A nanobody against a BLUF domain protein from Brevundimonas

The target is a BLUF domain-containing protein from Brevundimonas sp., possibly a single domain of it: MLERLVYVSTAARRQDLAGQAAAIAEEARTRNLEKGIGGALVAHDGHFVQALEGERPGLDQLLKRLEDDPRHYDLVLVDRWRVEERLFAGWAMAGVAMDAATRAGLDALIADRTLDPRPLVETLRGRAVPMSGTATYSAAAE

The starting binder is a nanobody (VHH) of 114 residues: QVQLVESGGGLVQVGGSLRLSCVVSGSTLRNASMGWYRQAPGKRREMVADIKFDGSTDYAGSVKGRFTISRDNAKKTSYLQMNNVKPEDTGVYYCRLLKLYEYWGQGTQVTVSS

Predicted structure:
């Protein structure tokens, strides 16, 4: 059964959250591909917010690992639900290109973790980018 | 299953002291904050004190300097030391554990009498 979930956690160190997210995503990418897990990770306002999708056993195992990861604490599962199709196909761990709507959605969810996260997940997918602080498109680069 | 059990509530005189305890079963405290909240009749549940996984603390302004939160990870317990209590400290005190889910105890009544 294919599932999707959202969690919010608090970064253990507040410095360079973007760099921390990039490091987390890089470490997770191979493991996620092997487990058929996809998603997006964003660091915002001292927190990590992640959308993940995959088969239930793989997601359960990943959540257990995430609970003990010392890079964050107070991991809270906002919601988890069954889905018919992948939203993050091809994204083992996407980054998110921030805009005003994305920031507003993140602010709301961080402030109230009982909110329905589905609208935010759609926004994150629409803003999905490679997890890299230096990733740019250049027609001159080959 | 995760359970939180508060104890130590009761009647205390204005200016007195009381120590609340919260014992967690079914989980570890690793990577998790514990907190104490309170609710007076007709009011929203409000944060009183929080203690993070690394031992750092935060307090509501109304209790700062009078209350002290602490934790013992080996005993899976959080403590709230309430000193110099005031009538406005009367309410039901709840322990909270934030780990994968938000867990709450059933609460313990604290009543401050003159």
């Amino acid at each position: 059964m294919l599932e999707r979930l959202v969690y919010v956690s608090t970064a253990a160190r507040r410095q360079d959250l973007a760099g921390q997210a990039a490091a987390i995503a890089e470490e997770a990418r191979t493991r996620n591909l092997e487990k058929g897990i996809g998603g997006a990770l964003v660091a915002h306002d001292g927190h990590f917010v992640q959308a993940l999708e995959g088969e239930r056993p793989g997601l359960d195992q990943l959540l257990k690992r995430l609970e003990d990861d010392p890079r964050h604490y107070d991991l809270v599962l906002v919601d988890r639900w069954r889905v018919e199709e992948r939203l993050f196909a091809g994204w083992a761990m996407a980054g998110v290109a921030m805009d005003a709507a994305t920031r507003a959605g993140l602010d709301a969810l961080i402030a109230d973790r009982t909110l329905d996260p589905r609208p935010l997940v759609e926004t994150l997918r629409g803003r999905a980018v490679p997890m890299s602080g230096t990733a740019t498109y250049s027609a001159a680069a080959e | 299953q995760v359970q939180l059990v508060e104890s130590g509530g009761g009647l205390v005189q204005v200016g007195g002291s009381l120590r609340l305890s919260c014992v967690v079963s079914g989980s570890t405290l690793r990577n998790a904050s514990m907190g104490w909240y309170r609710q007076a009749p007709g009011k929203r549940r409000e944060m009183v004190a929080d203690i993070k996984f690394d031992g750092s603390t935060d307090y509501a302004g109304s209790v700062k300097g009078r209350f002290t939160i602490s934790r013992d990870n080996a005993k899976k317990t959080s403590y709230l030391q309430m000193n110099n209590v005031k009538p406005e400290d009367t309410g039901v005190y709840y322990c909270r554990l934030l780990k994968l889910y938000e867990y709450w105890g059933q609460g313990t009544q604290v009543t401050v009498s003159s």

Residues are numbered sequentially along each chain, without an antibody numbering scheme. All structures and binding outcomes here come from computation rather than measurement.

The site on the target runs from a helix bearing Glu67 and Asp68, through a loop containing Tyr73, Asp74 and Leu75, into a strand bearing Val76 and Leu77, with Arg113 nearby. In the binder's CDR1, Arg30 forms a salt bridge with Asp68, Asn31 hydrogen-bonds to the target's backbone, and Ser33 to Asp74. In CDR2, Lys52 and Phe53 rest against Tyr73. In CDR3, Leu98, Leu100 and Tyr101 lie along the strand. Each design edits the best binder so far, called the parent.

The p.Asn31Thr/p.Tyr101Phe design, set against the parent, is predicted to be a much weaker binder. It cannot be placed reliably on the target. In the parent, Asn31 hydrogen-bonds to the backbone of target Glu67, Asp69 and His72, while Tyr101 touches target Leu77. The shorter, branched threonine may be unable to reach that backbone, but the hydroxyl lost at 101 could also matter.

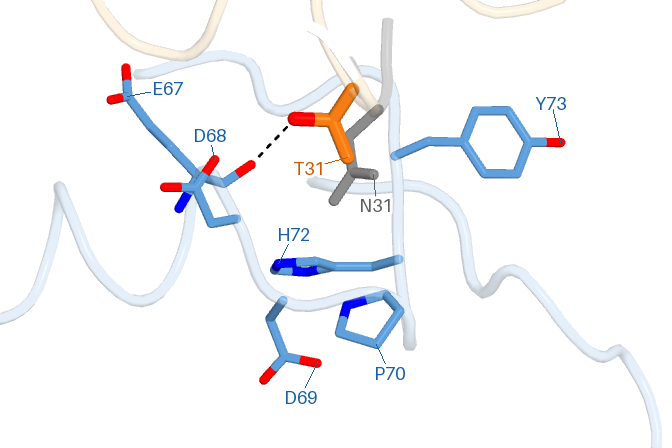
The p.Asn31Thr edit near target residues Glu67 to Pro70, His72 and Tyr73, with the old side chain gray, the new one orange and the target's residues blue. Each close-up shows one of several predicted models, with close polar atoms joined by dashes; the discussion ignores those that don't recur across predictions.

When p.Leu98Lys is put into the binder, predicted affinity falls. Leu98 lies against target Asp74 and Val76, and with lysine the binding geometry becomes uncertain. In this parent, trading a branched hydrocarbon for a flexible, charged side chain may weaken the nonpolar contact with Val76.

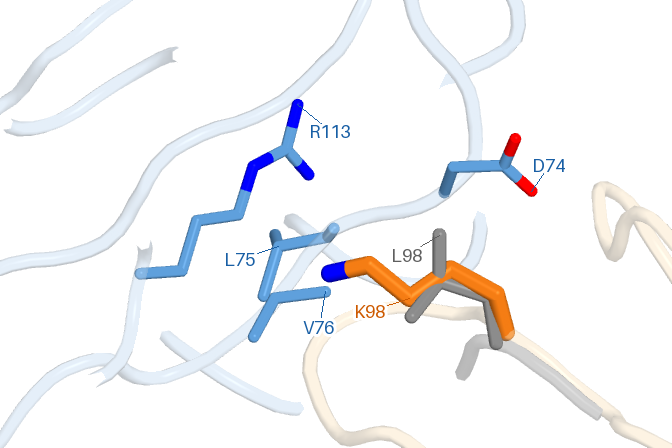
The p.Leu98Lys edit, laid onto the parent's pose, with target Asp74, Leu75, Val76 and Arg113.

The p.Phe53Leu/p.Leu100Ile design is computed to bind far worse than the parent. No dependable complex emerges. Phe53 meets target Tyr73 in the parent, while Leu100 touches target Glu67 and Leu77 and pairs its backbone with Leu75 and Leu77. Isoleucine branches closer to the backbone and might crowd that pairing, though its effect cannot be separated from the loss of the ring at 53.

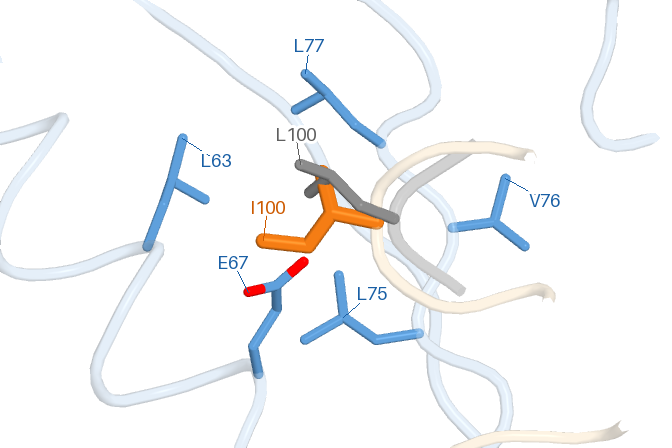
The p.Leu100Ile edit with target Leu63, Glu67 and Leu75 to Leu77.

The modelled interaction of the p.Arg30Lys/p.Phe53Tyr design gains strength over the parent. Lys30 still touches target Asp68, although without the arginine's salt bridge, and Tyr53 takes over the contact with target Tyr73. These contacts do not explain the gain, and neither edit can be credited alone. This design becomes the parent.

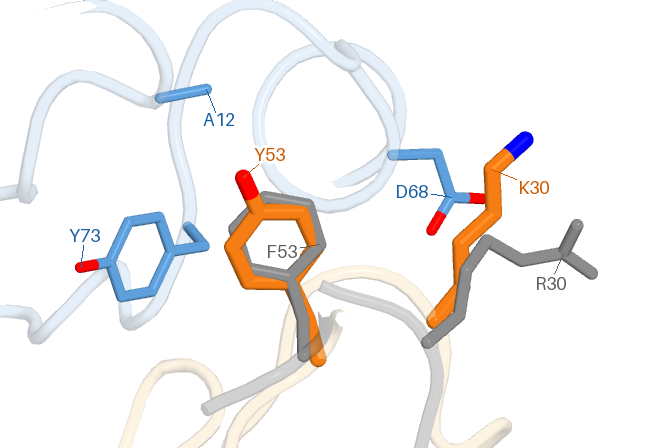
The p.Arg30Lys and p.Phe53Tyr edits with target Ala12, Asp68 and Tyr73.

Per the model, p.Leu98Lys/p.Glu102Val probably enhances recognition of the target. Lys98 keeps the contacts with target Asp74 and Val76, despite approaching the like charge of target Arg113. Glu102 has no steady partner, whereas Val102 reaches Val76. Meanwhile, binder Lys30 and Asn31 lose touch with target Asp68, and Asn31 loses its bond to His72. Since Lys98 alone fared worse earlier, the new nonpolar contact at 102 is a plausible source of the gain, but the parent differs and valine is not tested alone. Both edits are carried forward.

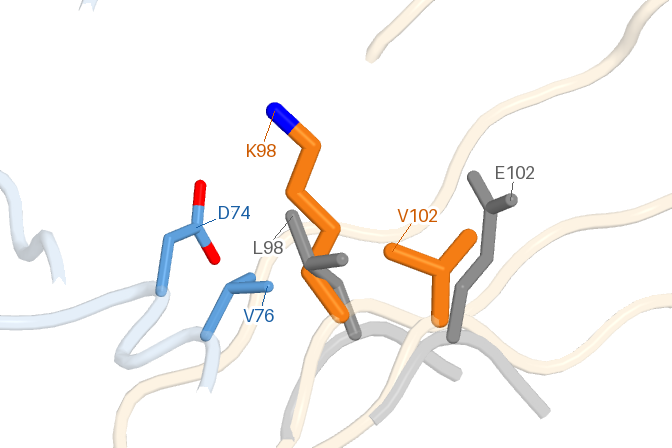
The p.Leu98Lys and p.Glu102Val edits with target Asp74 and Val76.

The p.Tyr101Met design is predicted to be a weaker binder than the parent. Tyr101 rests on target Leu77, whereas methionine only grazes target Leu75. Elsewhere in the binder, Lys99 gains a contact with target Glu67 and Lys52 loses its contact with Tyr73. A broad, rigid ring seems to cover Leu77 better than a flexible chain does.

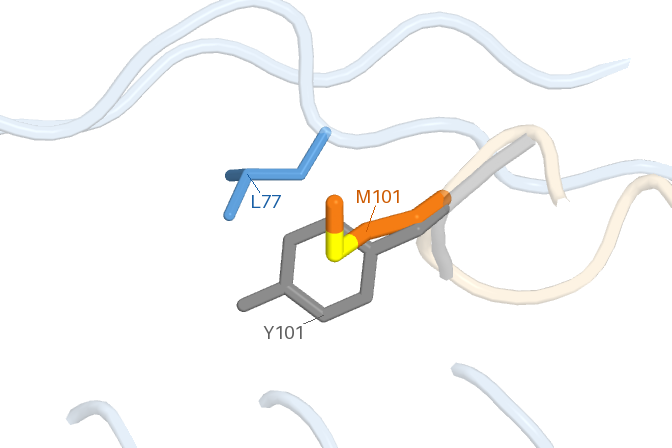
The p.Tyr101Met edit with target Leu77.

With p.Tyr53Pro in the binder, predicted affinity rises sharply. Both residues lie against target Tyr73, so no new partner accounts for the gain. Proline restricts the backbone and may hold CDR2 in a suitable shape, and its ring also tends to sit well against aromatic faces. This design becomes the parent.

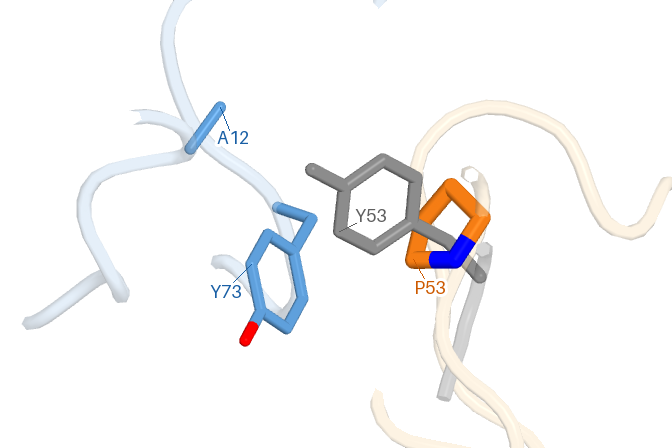
The p.Tyr53Pro edit with target Ala12 and Tyr73.

Compared with the parent, the p.Ser33Asn design is judged by the model to bind far worse. Ser33 now nestles against target Tyr73 and hydrogen-bonds to Asp74 through both its backbone and its hydroxyl. With asparagine, the complex cannot be modelled with any certainty. An amide can also donate hydrogen bonds, so the likely difficulty is its greater size and different reach.

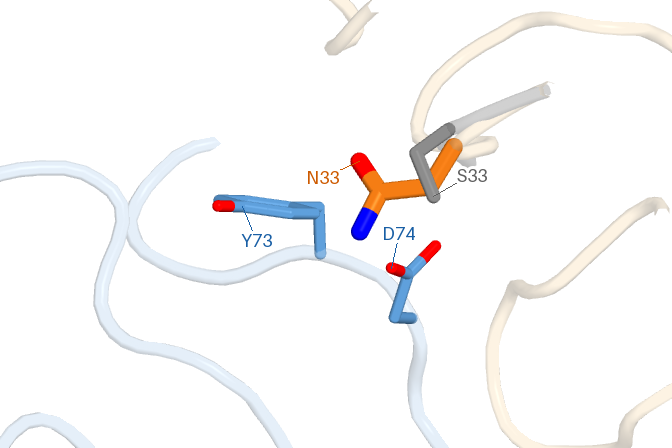
The p.Ser33Asn edit, laid onto the parent's pose, with target Tyr73 and Asp74.

The predicted interaction of the p.Arg96Tyr design loses much of the parent's strength. Neither residue at 96 touches the target steadily, but binder Lys98 loses its contact with target Val76 and moves away from Arg113. The effect appears indirect: Arg96 may support the shape of CDR3, or contribute positive charge opposite an acidic site.

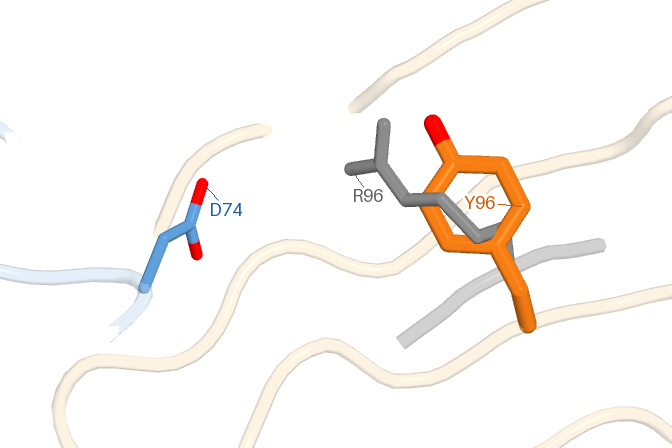
The p.Arg96Tyr edit with target Asp74.

According to the model, p.Pro53His/p.Leu100Gly probably impairs recognition severely. His53 still meets target Tyr73. Gly100 keeps the backbone pairing with target Leu75 and Leu77, but the side-chain contacts with Glu67 and Leu77 disappear. A new salt bridge from binder Lys99 to target Asp68 does not compensate. Losing the leucine's bulk and losing the proline's rigidity may both contribute.

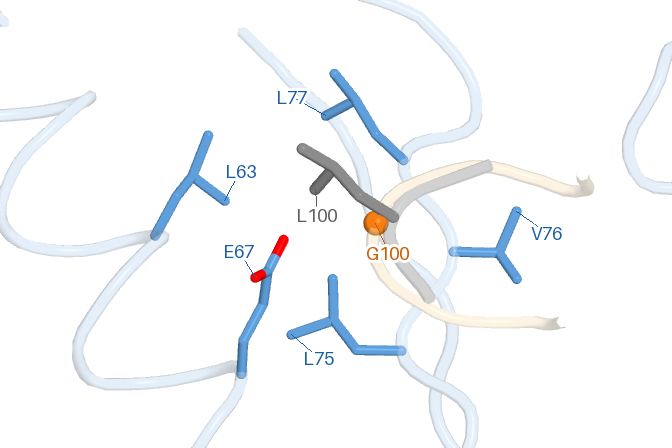
The p.Leu100Gly edit with target Leu63, Glu67 and Leu75 to Leu77.

The p.Ser33Asp/p.Leu100Pro design, set against the parent, is expected to be a far weaker binder. Its position on the target is unresolved. Aspartate puts a negative charge where Ser33 bonds to target Asp74, and proline lacks the amide hydrogen available to Leu100 for pairing with the target's backbone. Either could be enough to upset the interface.

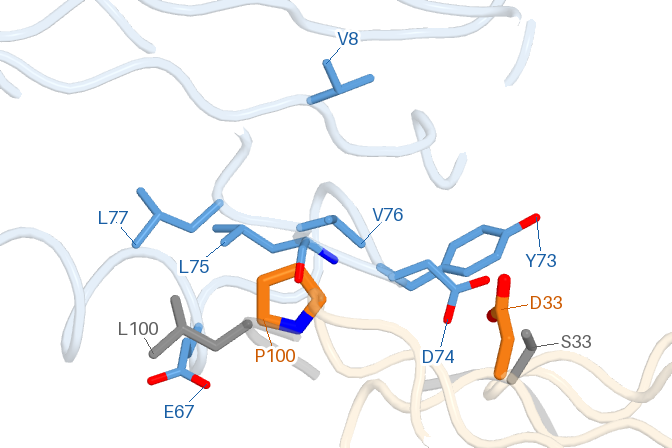
The p.Leu100Pro and p.Ser33Asp edits, laid onto the parent's pose, with target Val8, Glu67 and Tyr73 to Leu77.

When p.Ser33Tyr is introduced, computed affinity drops steeply. The serine's close fit against target Tyr73 and Asp74 gives way to an uncertain arrangement. Tyrosine retains a hydroxyl but carries it at the far end of a large ring, which probably neither fits the space nor allows the same bond.

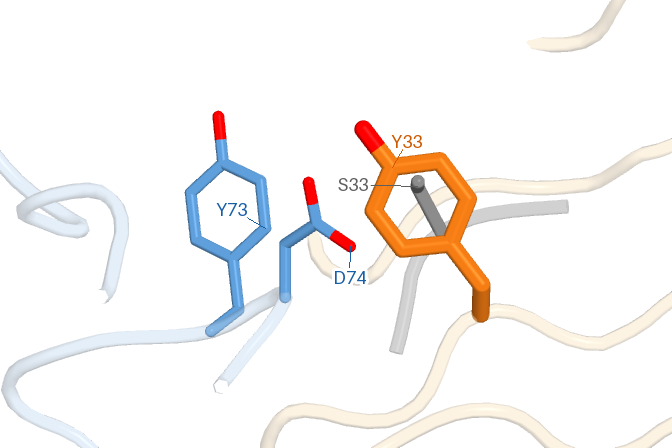
The p.Ser33Tyr edit with target Tyr73 and Asp74.

The binding of the p.Ser33Ala/p.Leu100Tyr design is predicted to be far worse than the parent's. Here too the model finds no convincing placement. Alanine is small but has no hydroxyl to offer target Asp74, while tyrosine may be too bulky for the leucine's place between target Glu67 and Leu77. The two effects cannot be told apart.

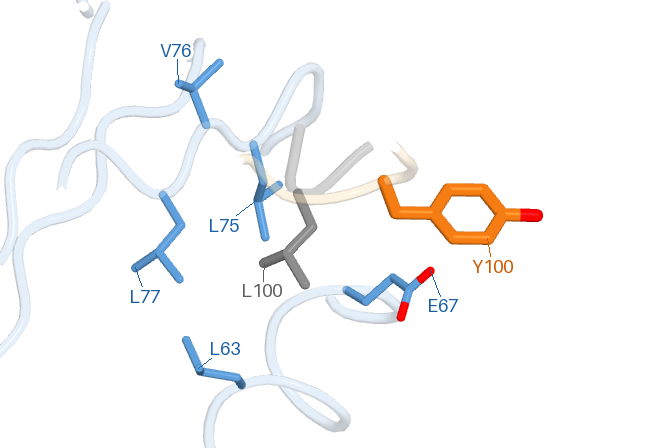
The p.Leu100Tyr edit with target Leu63, Glu67 and Leu75 to Leu77.

The modelled interaction of the p.Pro53Leu/p.Val102Ile design loses strength against the parent. Leu53 still touches target Tyr73, and Ile102 still touches target Val76, so the partners offer no explanation. A more flexible CDR2 or a less exact fit at 102 could be responsible.

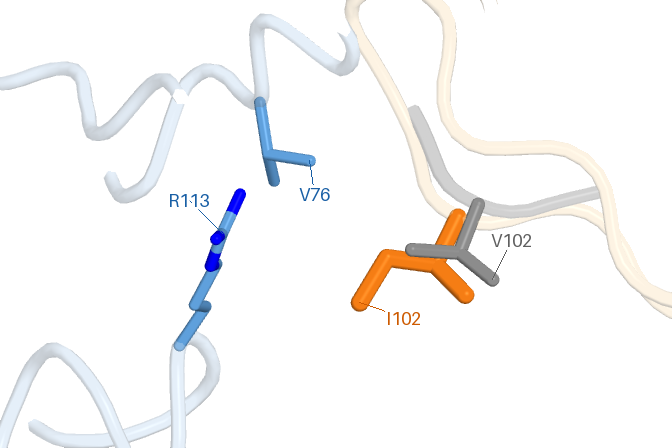
The p.Val102Ile edit with target Val76 and Arg113.

In the model, p.Pro53Val probably impairs recognition. Valine is nonpolar, close to proline in size, and keeps the contact with target Tyr73. This single edit therefore suggests that proline contributes through its ring shape or backbone restraint, beyond simply being small.

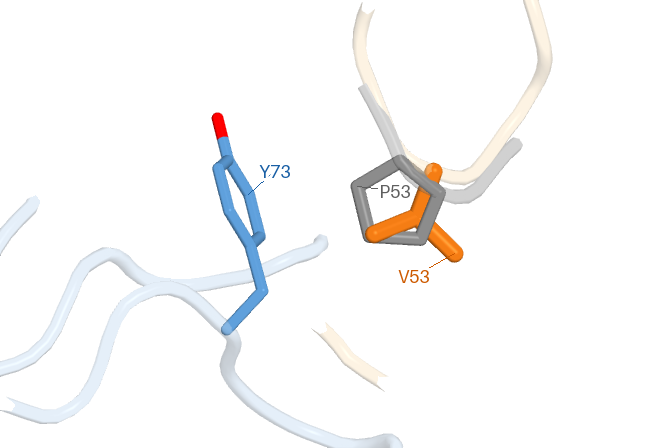
The p.Pro53Val edit with target Tyr73.

The p.Lys30Arg/p.Lys52Ser design is predicted to be about as strong a binder as the parent. Lys30 lies against target Asp68 in the current parent, whereas Arg30 only brushes it. Ser52 keeps the contact with target Tyr73 and adds a hydrogen bond to it. Both positions may be tolerant, or a loss and a gain may cancel. The parent is retained.

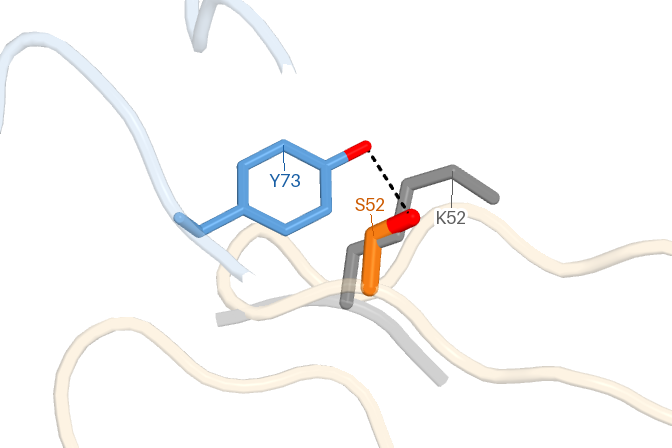
The p.Lys52Ser edit with target Tyr73.

On putting p.Ser33Thr into the binder, predicted affinity falls. Threonine preserves the hydrogen bonds to target Asp74 but loses the contact with Tyr73, and binder Val102 parts from target Val76. The retained hydroxyl may explain why the cost is milder than with asparagine or tyrosine, while the extra methyl group appears to disturb the fit.

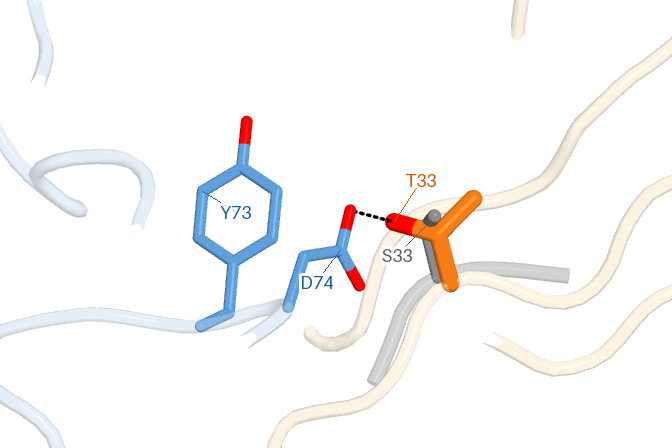
The p.Ser33Thr edit with target Tyr73 and Asp74.

The p.Asn31Arg design is computed to bind about as well as the parent. Asn31 hydrogen-bonds to the backbone of target Glu67, Asp68 and Asp69. Arginine bonds instead to the backbone of Pro70 and His72 and lies along Asp68 and Pro70, keeping the Tyr73 contact and the backbone pairing with Asp74. One set of bonds seems to substitute for the other, and the parent stays.

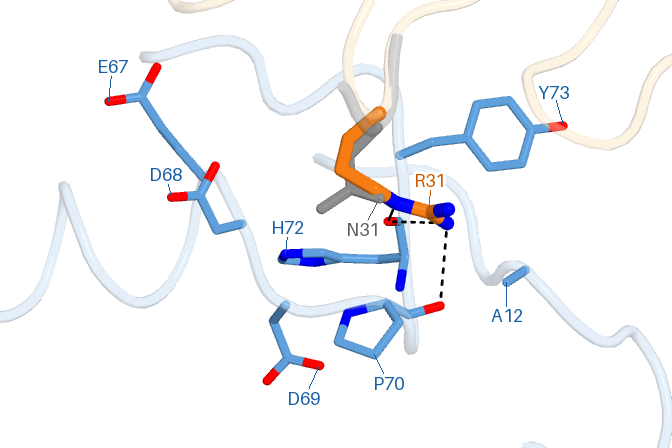
The p.Asn31Arg edit with target Ala12, Glu67 to Pro70, His72 and Tyr73.

The best design overall is the one produced by p.Tyr53Pro. It differs from the start by p.Arg30Lys/p.Phe53Pro/p.Leu98Lys/p.Glu102Val, has a confidently modelled interface, and is predicted to bind far better.

Its sequence is: QVQLVESGGGLVQVGGSLRLSCVVSGSTLKNASMGWYRQAPGKRREMVADIKPDGSTDYAGSVKGRFTISRDNAKKTSYLQMNNVKPEDTGVYYCRLKKLYVYWGQGTQVTVSS

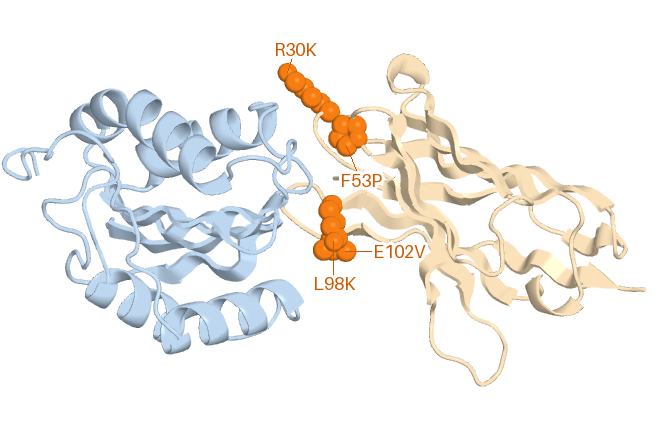
The whole final complex, with the target pale blue, the binder pale orange and the side chains that differ from the start as orange spheres.

Against this target, the predictions favor a binder that fits closely around the Tyr73 and Asp74 loop and pairs with the adjoining strand. In CDR1, they favor serine at 33, whose small hydroxyl side chain serves Asp74, and a hydrogen-bond donor at 31 that reaches the target's backbone, either asparagine or arginine. In CDR2, they favor proline at 53 against Tyr73. Binder positions 30 and 52 appear more forgiving, and a salt bridge from 30 to target Asp68 is not required.

In CDR3, the predictions favor leucine at 100 for backbone pairing and nonpolar contact, although every replacement there comes with a second edit. They also favor tyrosine at 101 over methionine, arginine at 96 over tyrosine, and valine at 102 beside target Val76, with lysine at 98 supported only in that valine's company. They argue against anything larger than serine at 33, against giving up Pro53, and against assuming that a residue with no steady target contact is free to change.